# Binding a mixed polar and nonpolar surface on a Marivirga DUF6438 protein

The site on this DUF6438 domain-containing protein from Marivirga mixes charged helical residues, exposed loop backbone, and nonpolar proline and aromatic rings. A binder has to cover the nonpolar parts while compensating any polar group that it takes away from water.

Target sequence: MIKNFRLLLIILLLVSCKQQQRLSANASEQDNELLFSMSSSSCMGPCPVYEIALYADSTLVFKGEENTKLQGLNQKKLSAGEFDAFMGLIKMVKWNELNPRYVSDMSDLPSQEYYYNFEGNNIAVYKYGLEPKSLAELNRAILPFVYHDIFGMQKE

Starting minibinder, 86 residues: REEELRRLMREFLREFERVFFRLHGREGEREIRELRRLFREQEDPYLYEYDFYEVYRRFRNYGRELLDVRRYYYRRYLSLLYRYYF

Predicted complex (target, then binder):
């Protein structure tokens, strides 16, 4: 047991690095409050499957799973200006006026989940096939900001 | 790419209106005119997702065939939109 201690430590460090890349936004090692997240599910087609999360320490995470050029767990510590811009975008939504669910009886579509946690508001919204105007405007602003401006992916 | 989204939307509106009037006659003409105005006033084709929501909300009780037309074009719209975002 003891003679394998250094090998065990190396393995633990490797696992910690991969988990930190994957989970630094949720890390028990960083006491970080999640301020906002959004995710999109698979569908019957080439729908992008991804998650976006912003944390109180200004860490922005993009996790690409399917049909995104940016794959895997990616993170960046935002500058103060970038953080303020992101917060400005999500605060344009009147979260407390949204329904918790916007669900159609349609099939074959992706679903989206949003979470907002700021200034005493803890709001979760699920949508599937129905899109309130404020969330469409949020998507229009947030997706290019995160994917192209922050993480540098080129528009096609 | 904006032009491609706009072209798809024009195609959708033509087909949706054609099917609507075939099924219901001219009783919903005002609703169709308001729908056309909604899309015309939407200057950003990346926001047509909301406009598709308005179609569902306004026309969900007019029969399945209209919702099938909406579904077909919405899926095509999402496919293009996702290519442009990602």

All structures and effects on binding described here come from computation rather than measurement.

In the starting model, binder helix 3 lies along the target from L130 to R140. Helix 4 runs past target M106 and L109, bringing the binder's tail to target P48, L143 and Y147. All mutations are in the binder, and each mutant is built from and compared with the incumbent, the best design so far.

## 1. Y53L and Y82I

Y53L with Y82I is predicted to destabilize the complex severely. In the incumbent, Y53 rests against target L130, E131 and P132, and Y82 against target C47, P48 and P110. Branched aliphatic groups may cover these loops less well than flat rings, but the mutant cannot be placed reliably, and neither mutation can be blamed alone.

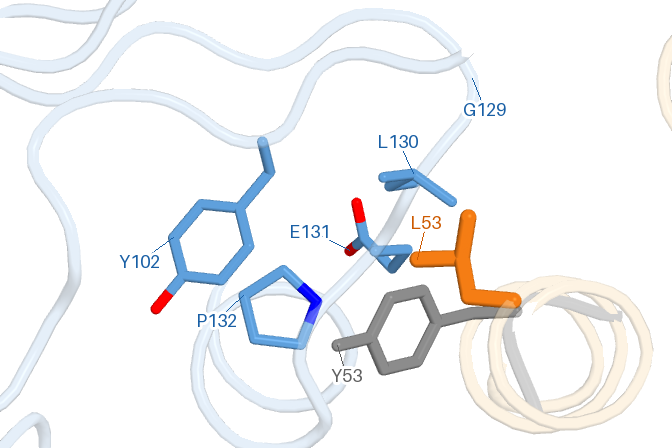
Y53L overlaid on the incumbent's pose, with the old side chain in gray, the new one in orange, and target residues including L130, E131 and P132 in blue. Throughout, dashed lines are the polar contacts of just the one model drawn; the text follows the consensus of the predictions, so the two can differ.

## 2. R70F and F86L

Together, R70F and F86L are predicted to weaken binding. Phenylalanine cannot reproduce the hydrogen bond from R70 to the backbone of target G129. Leucine may underfill the pocket that terminal F86 occupies among target P48, Y50, F62, T68, L143 and Y147. Either loss could matter, though the new contacts are uncertain.

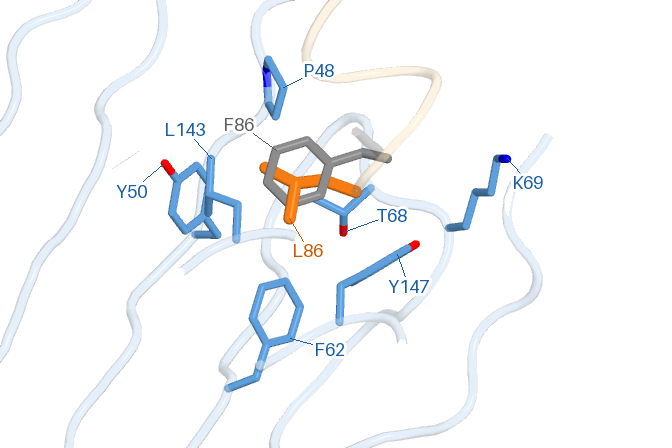
F86L among target P48, Y50, F62, L143 and Y147.

## 3. D44A and F86H

The modelled interaction gets much weaker with D44A and F86H. Alanine removes the salt bridge from loop residue D44 to target R140, while histidine offers a more polar ring to a largely nonpolar pocket. Both are plausible costs, but no dependable geometry emerges to distinguish them.

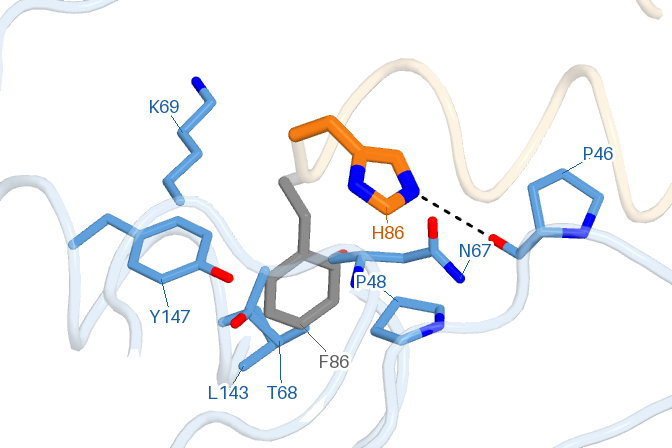
F86H near target P48, T68, L143 and Y147.

## 4. L78E and F86M

Combining L78E with F86M is predicted to be very harmful. L78, in helix 4, only grazes target L109, yet a carboxylate could be unwelcome beside that leucine. Methionine keeps position 86 nonpolar but lacks the ring's rigid shape. How this mutant would sit is unresolved.

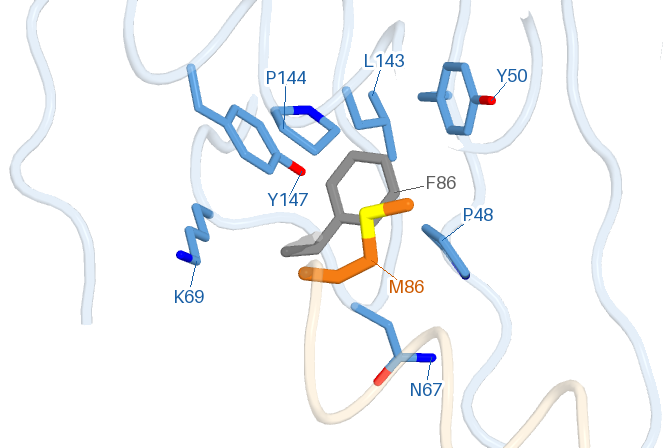
F86M beside target P48, Y50, L143 and Y147.

## 5. Y46F and Y74L

Y46F and Y74L are predicted to strengthen binding, and both enter the incumbent. F46 still lies against target R140, so that contact needs no hydroxyl, and L74 still meets target L109.

Elsewhere, binder Y53 reaches target G129, and binder Y56 gains a hydrogen bond to target D105. Binder E49 loses its packing with target E131, and binder R70 its bond to target G129. The benefit may come from this resettling.

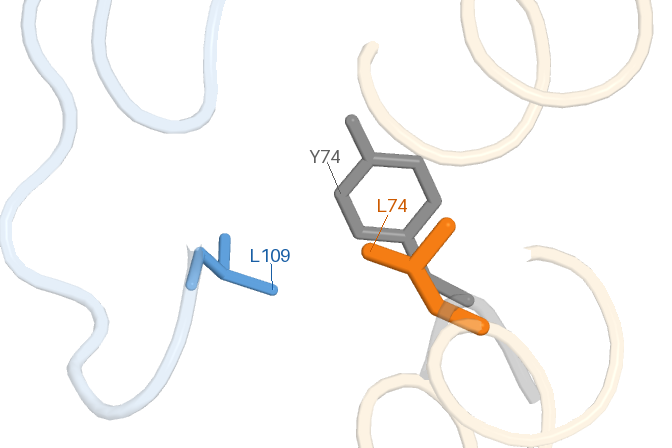
Y74L next to target L109.

## 6. Q42E and Y56R

Q42E plus Y56R is predicted to diminish binding sharply. Q42 only brushes target K133, whereas Y56 covers target S104, D105 and M106 and hydrogen-bonds to both the backbone and side chain of D105. Losing the tyrosine seems the likelier cost, even though arginine could attract aspartate, but the mutant has no trustworthy placement.

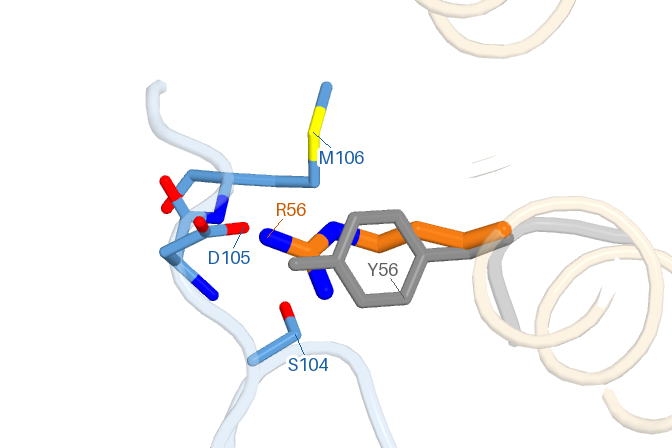
Y56R superimposed on the incumbent's pose beside target S104, D105 and M106.

## 7. Y82F and Y85I

The pair Y82F and Y85I is predicted to be harmless, but brings no clear gain and is not kept. F82 retains contact with target C47 and P48, suggesting that the ring suffices. I85 gives up target L143 and P144 yet preserves the hydrogen bond to target H148, which uses the binder's backbone.

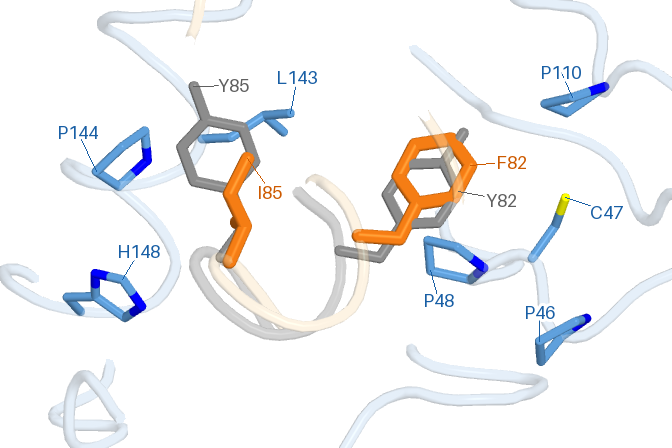
Y85I and Y82F with target C47, P48, L143, P144 and H148.

## 8. D51Y and R60K

With D51Y and R60K, the modelled interaction gets stronger, giving a new incumbent. D51 has no persistent partner, but the longer tyrosine extends from helix 3 to hydrogen-bond with target K133. Loop position 60 makes no lasting contact in either form, so Y51 is the more plausible contributor, although it is not tested alone.

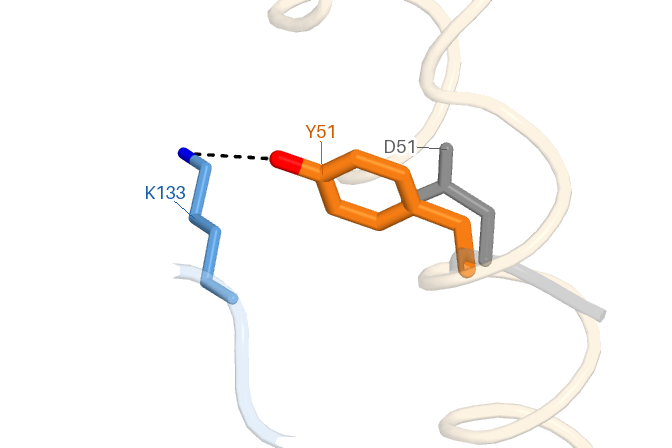
D51Y beside target K133.

## 9. Y53F and F86D

Y53F with F86D is predicted to weaken binding greatly. The first mutation preserves the ring that lies over target G129, L130 and E131. The second presents a short, charged side chain to the nonpolar pocket, where shedding water would be expensive. Chemistry points to F86D, although the bound arrangement is uncertain.

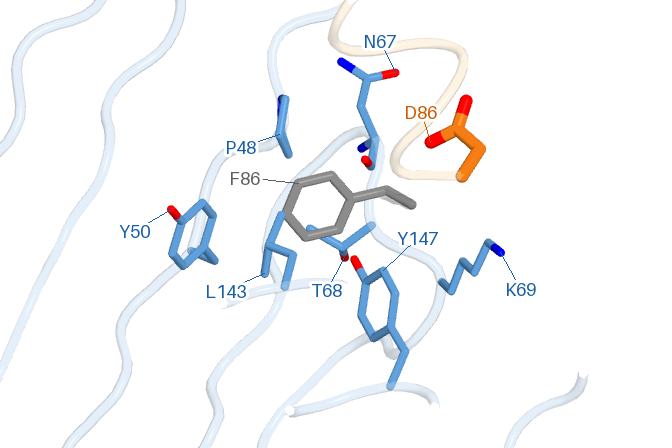
F86D near target P48, Y50, L143 and Y147.

## 10. Y56N and Y84D

A large destabilization of the complex is predicted for Y56N and Y84D. Asparagine may be too short to replace Y56 against target S104 and D105. Y84 bonds to target H148 through its backbone, which aspartate could also do, but negative charge near a helix's C-terminal end is often unfavorable. No reliable model settles the question.

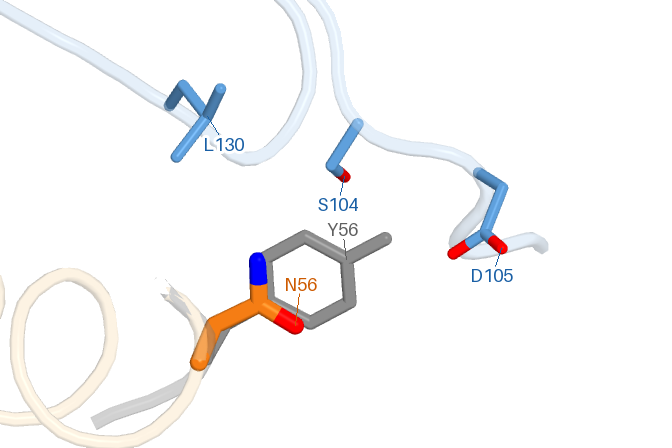
Y56N laid onto the incumbent's pose near target S104, D105 and L130.

## 11. D44W and Y53R

Introducing D44W and Y53R is predicted to be highly harmful. Tryptophan puts neutral bulk where D44 pairs with target R140, and arginine replaces the ring over target G129, L130 and E131. With the mutant's position poorly defined, the two effects cannot be separated.

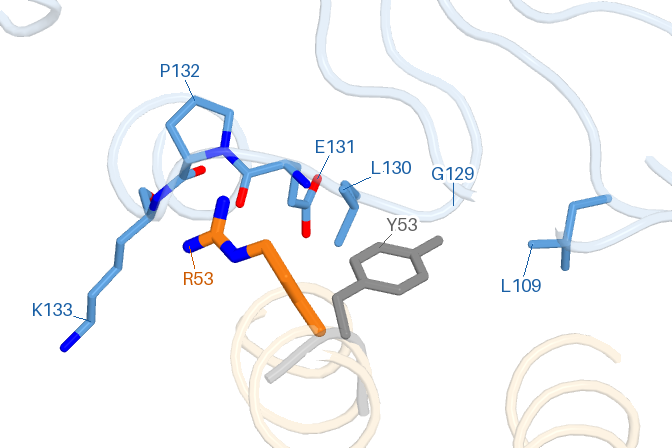
Y53R overlaid on the incumbent's pose near target G129, L130, E131 and P132.

## 12. R70I

R70I alone is predicted to boost binding and is carried forward. Arginine leans on target M106, which isoleucine hardly reaches, so the gain appears indirect. Neighboring binder R71 now meets target S107 and forms a salt bridge with target D108, while binder Y56 bonds to the backbone of target D105. These changes apparently outweigh the lost hydrogen bond from binder Y51 to target K133.

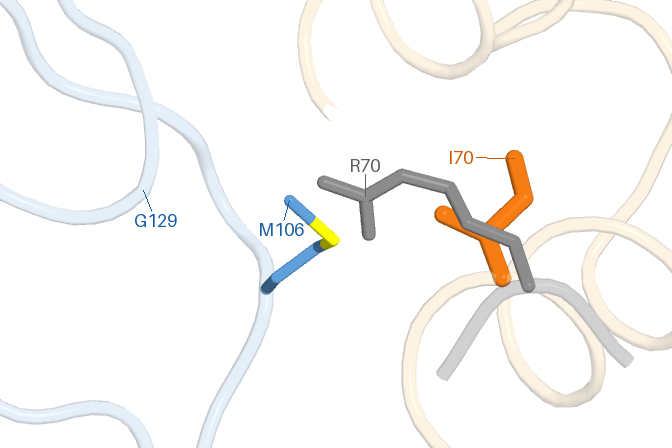
R70I with target M106 and G129.

## 13. D44N and L47V

The modelled interaction gets weaker with D44N and L47V. Asparagine resembles aspartate in size but lacks its charge, and the salt bridge to target R140 fades to marginal contact. The shorter valine keeps R140 but loses target A136 and E137. New contacts elsewhere, including a hydrogen bond from binder Y53 to target K127, do not appear to compensate.

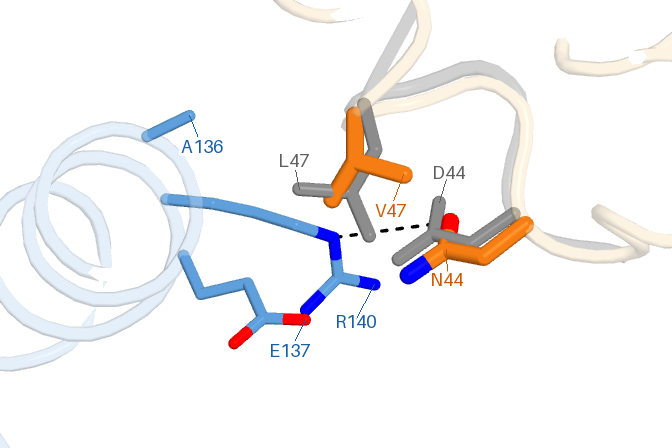
L47V and D44N facing target A136, E137 and R140.

## 14. E49G and Y85F

E49G and Y85F are predicted to destabilize the complex. F85 preserves the tyrosine's contacts with target L143, P144 and H148, which directs suspicion toward position 49. Glycine there removes a possible repulsion with target E131, but also forfeits the salt bridge to target K127 and may loosen helix 3.

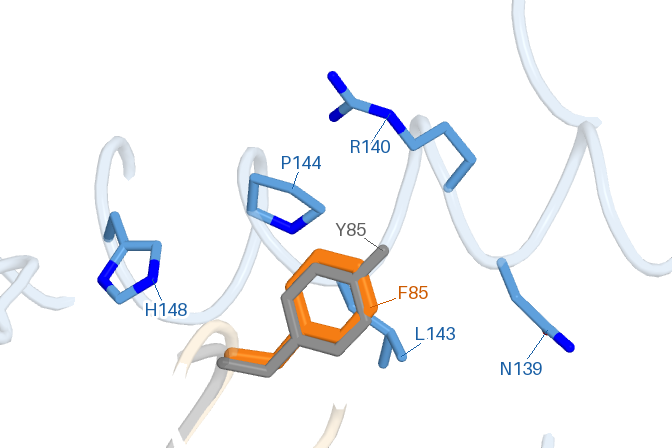
Y85F alongside target R140, L143, P144 and H148.

## 15. Q42E and R57E

Q42E with R57E is predicted to stabilize the complex, and this mutant becomes the incumbent. Neither original residue has a steady partner. Now E42 forms a salt bridge with target K133, and E57 hydrogen-bonds to target S104 despite the nearby negative charge of target D105. Binder Y51 regains its bond to K133, while binder E49 loses its bridge to target K127.

Since Q42E is accommodated here, Y56R looks still more likely to explain mutant 6.

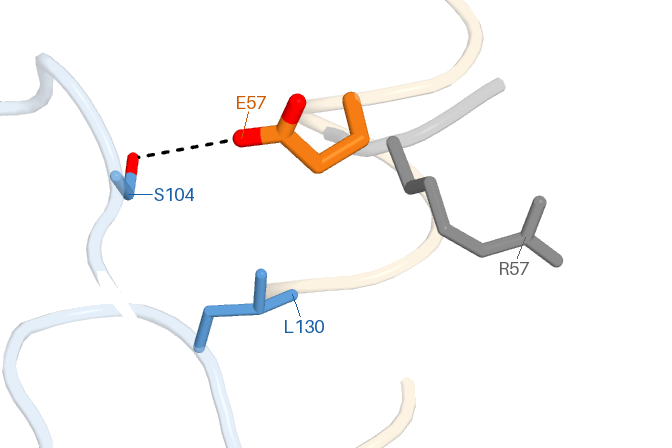
R57E near target S104 and L130.

## 16. Y51G and Y53D

Binding is predicted to diminish steeply with Y51G and Y53D. Glycine abandons target K133 and is a poor helix former. D53 touches target L130 and hydrogen-bonds to the backbone of target E131, but covers less of the loop and brings negative charge near that glutamate. The bridge from binder E49 to target K127 returns without rescuing the mutant.

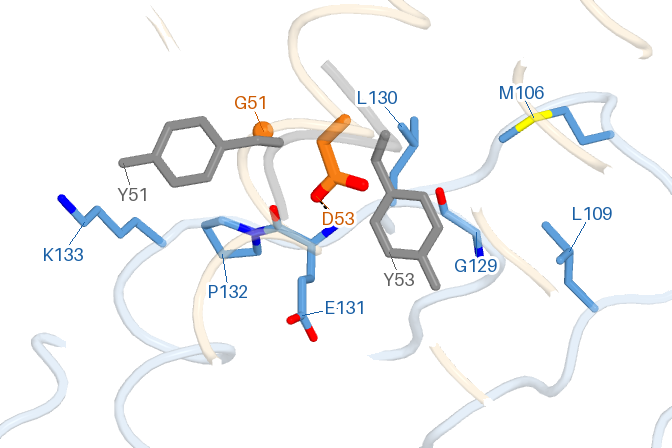
Y53D and Y51G along target G129, L130, E131 and K133.

## 17. L23E and Y53K

L23E with Y53K is predicted to leave binding essentially unchanged, so the incumbent stays. Position 23, in helix 1, has no regular target contact before or after. K53 still reaches target G129 and trades the ring's other packing for a salt bridge with target E131. Complementary charge can apparently substitute for aromatic surface here.

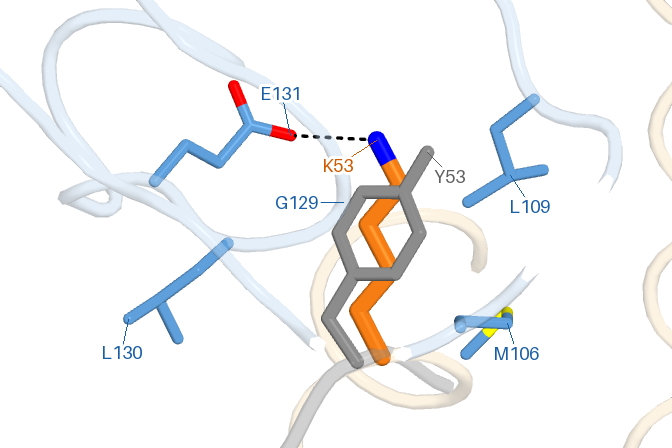
Y53K beside target G129, L130 and E131.

## What the target asks of a binder

The best design is mutant 15, which carries Q42E, Y46F, D51Y, R57E, R60K, R70I and Y74L and is predicted to bind far better than the starting design.

Final sequence: REEELRRLMREFLREFERVFFRLHGREGEREIRELRRLFREEEDPFLYEYYFYEVYERFKNYGRELLDVIRYYLRRYLSLLYRYYF

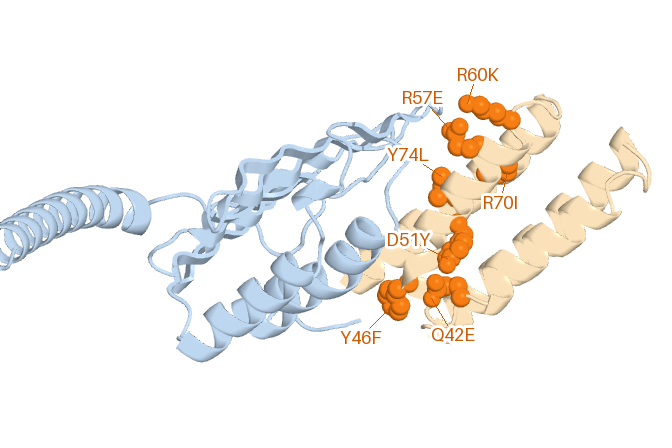
The whole final complex, with the target in pale blue, the binder in pale orange, and side chains that differ from the start as orange spheres.

At the binder's tail, the predictions favor F86 in the pocket around target P48, F62 and Y147. Every mutant replacing it fares worse, although each carries a second mutation. Either tyrosine or phenylalanine suits position 82, and position 85 tolerates isoleucine while its backbone bonds to target H148.

Along the target's helix, the models prefer acids opposite basic residues, with packing alongside. Binder D44, F46 and L47 gather around target R140, and binder E42, Y50 and Y51 around target K133. Facing the target's loops, they favor Y56 for both packing and hydrogen bonding, accommodate E57, and accept tyrosine or lysine at position 53. In helix 4, isoleucine is preferred to arginine at position 70, the only benefit isolated by a single mutation.

The predictions argue against removing the charge at binder position 44, shortening L47, replacing Y56, putting glycine in helix 3, or placing aspartate at position 53 or 86. Each of these cautions is inferred from paired mutations.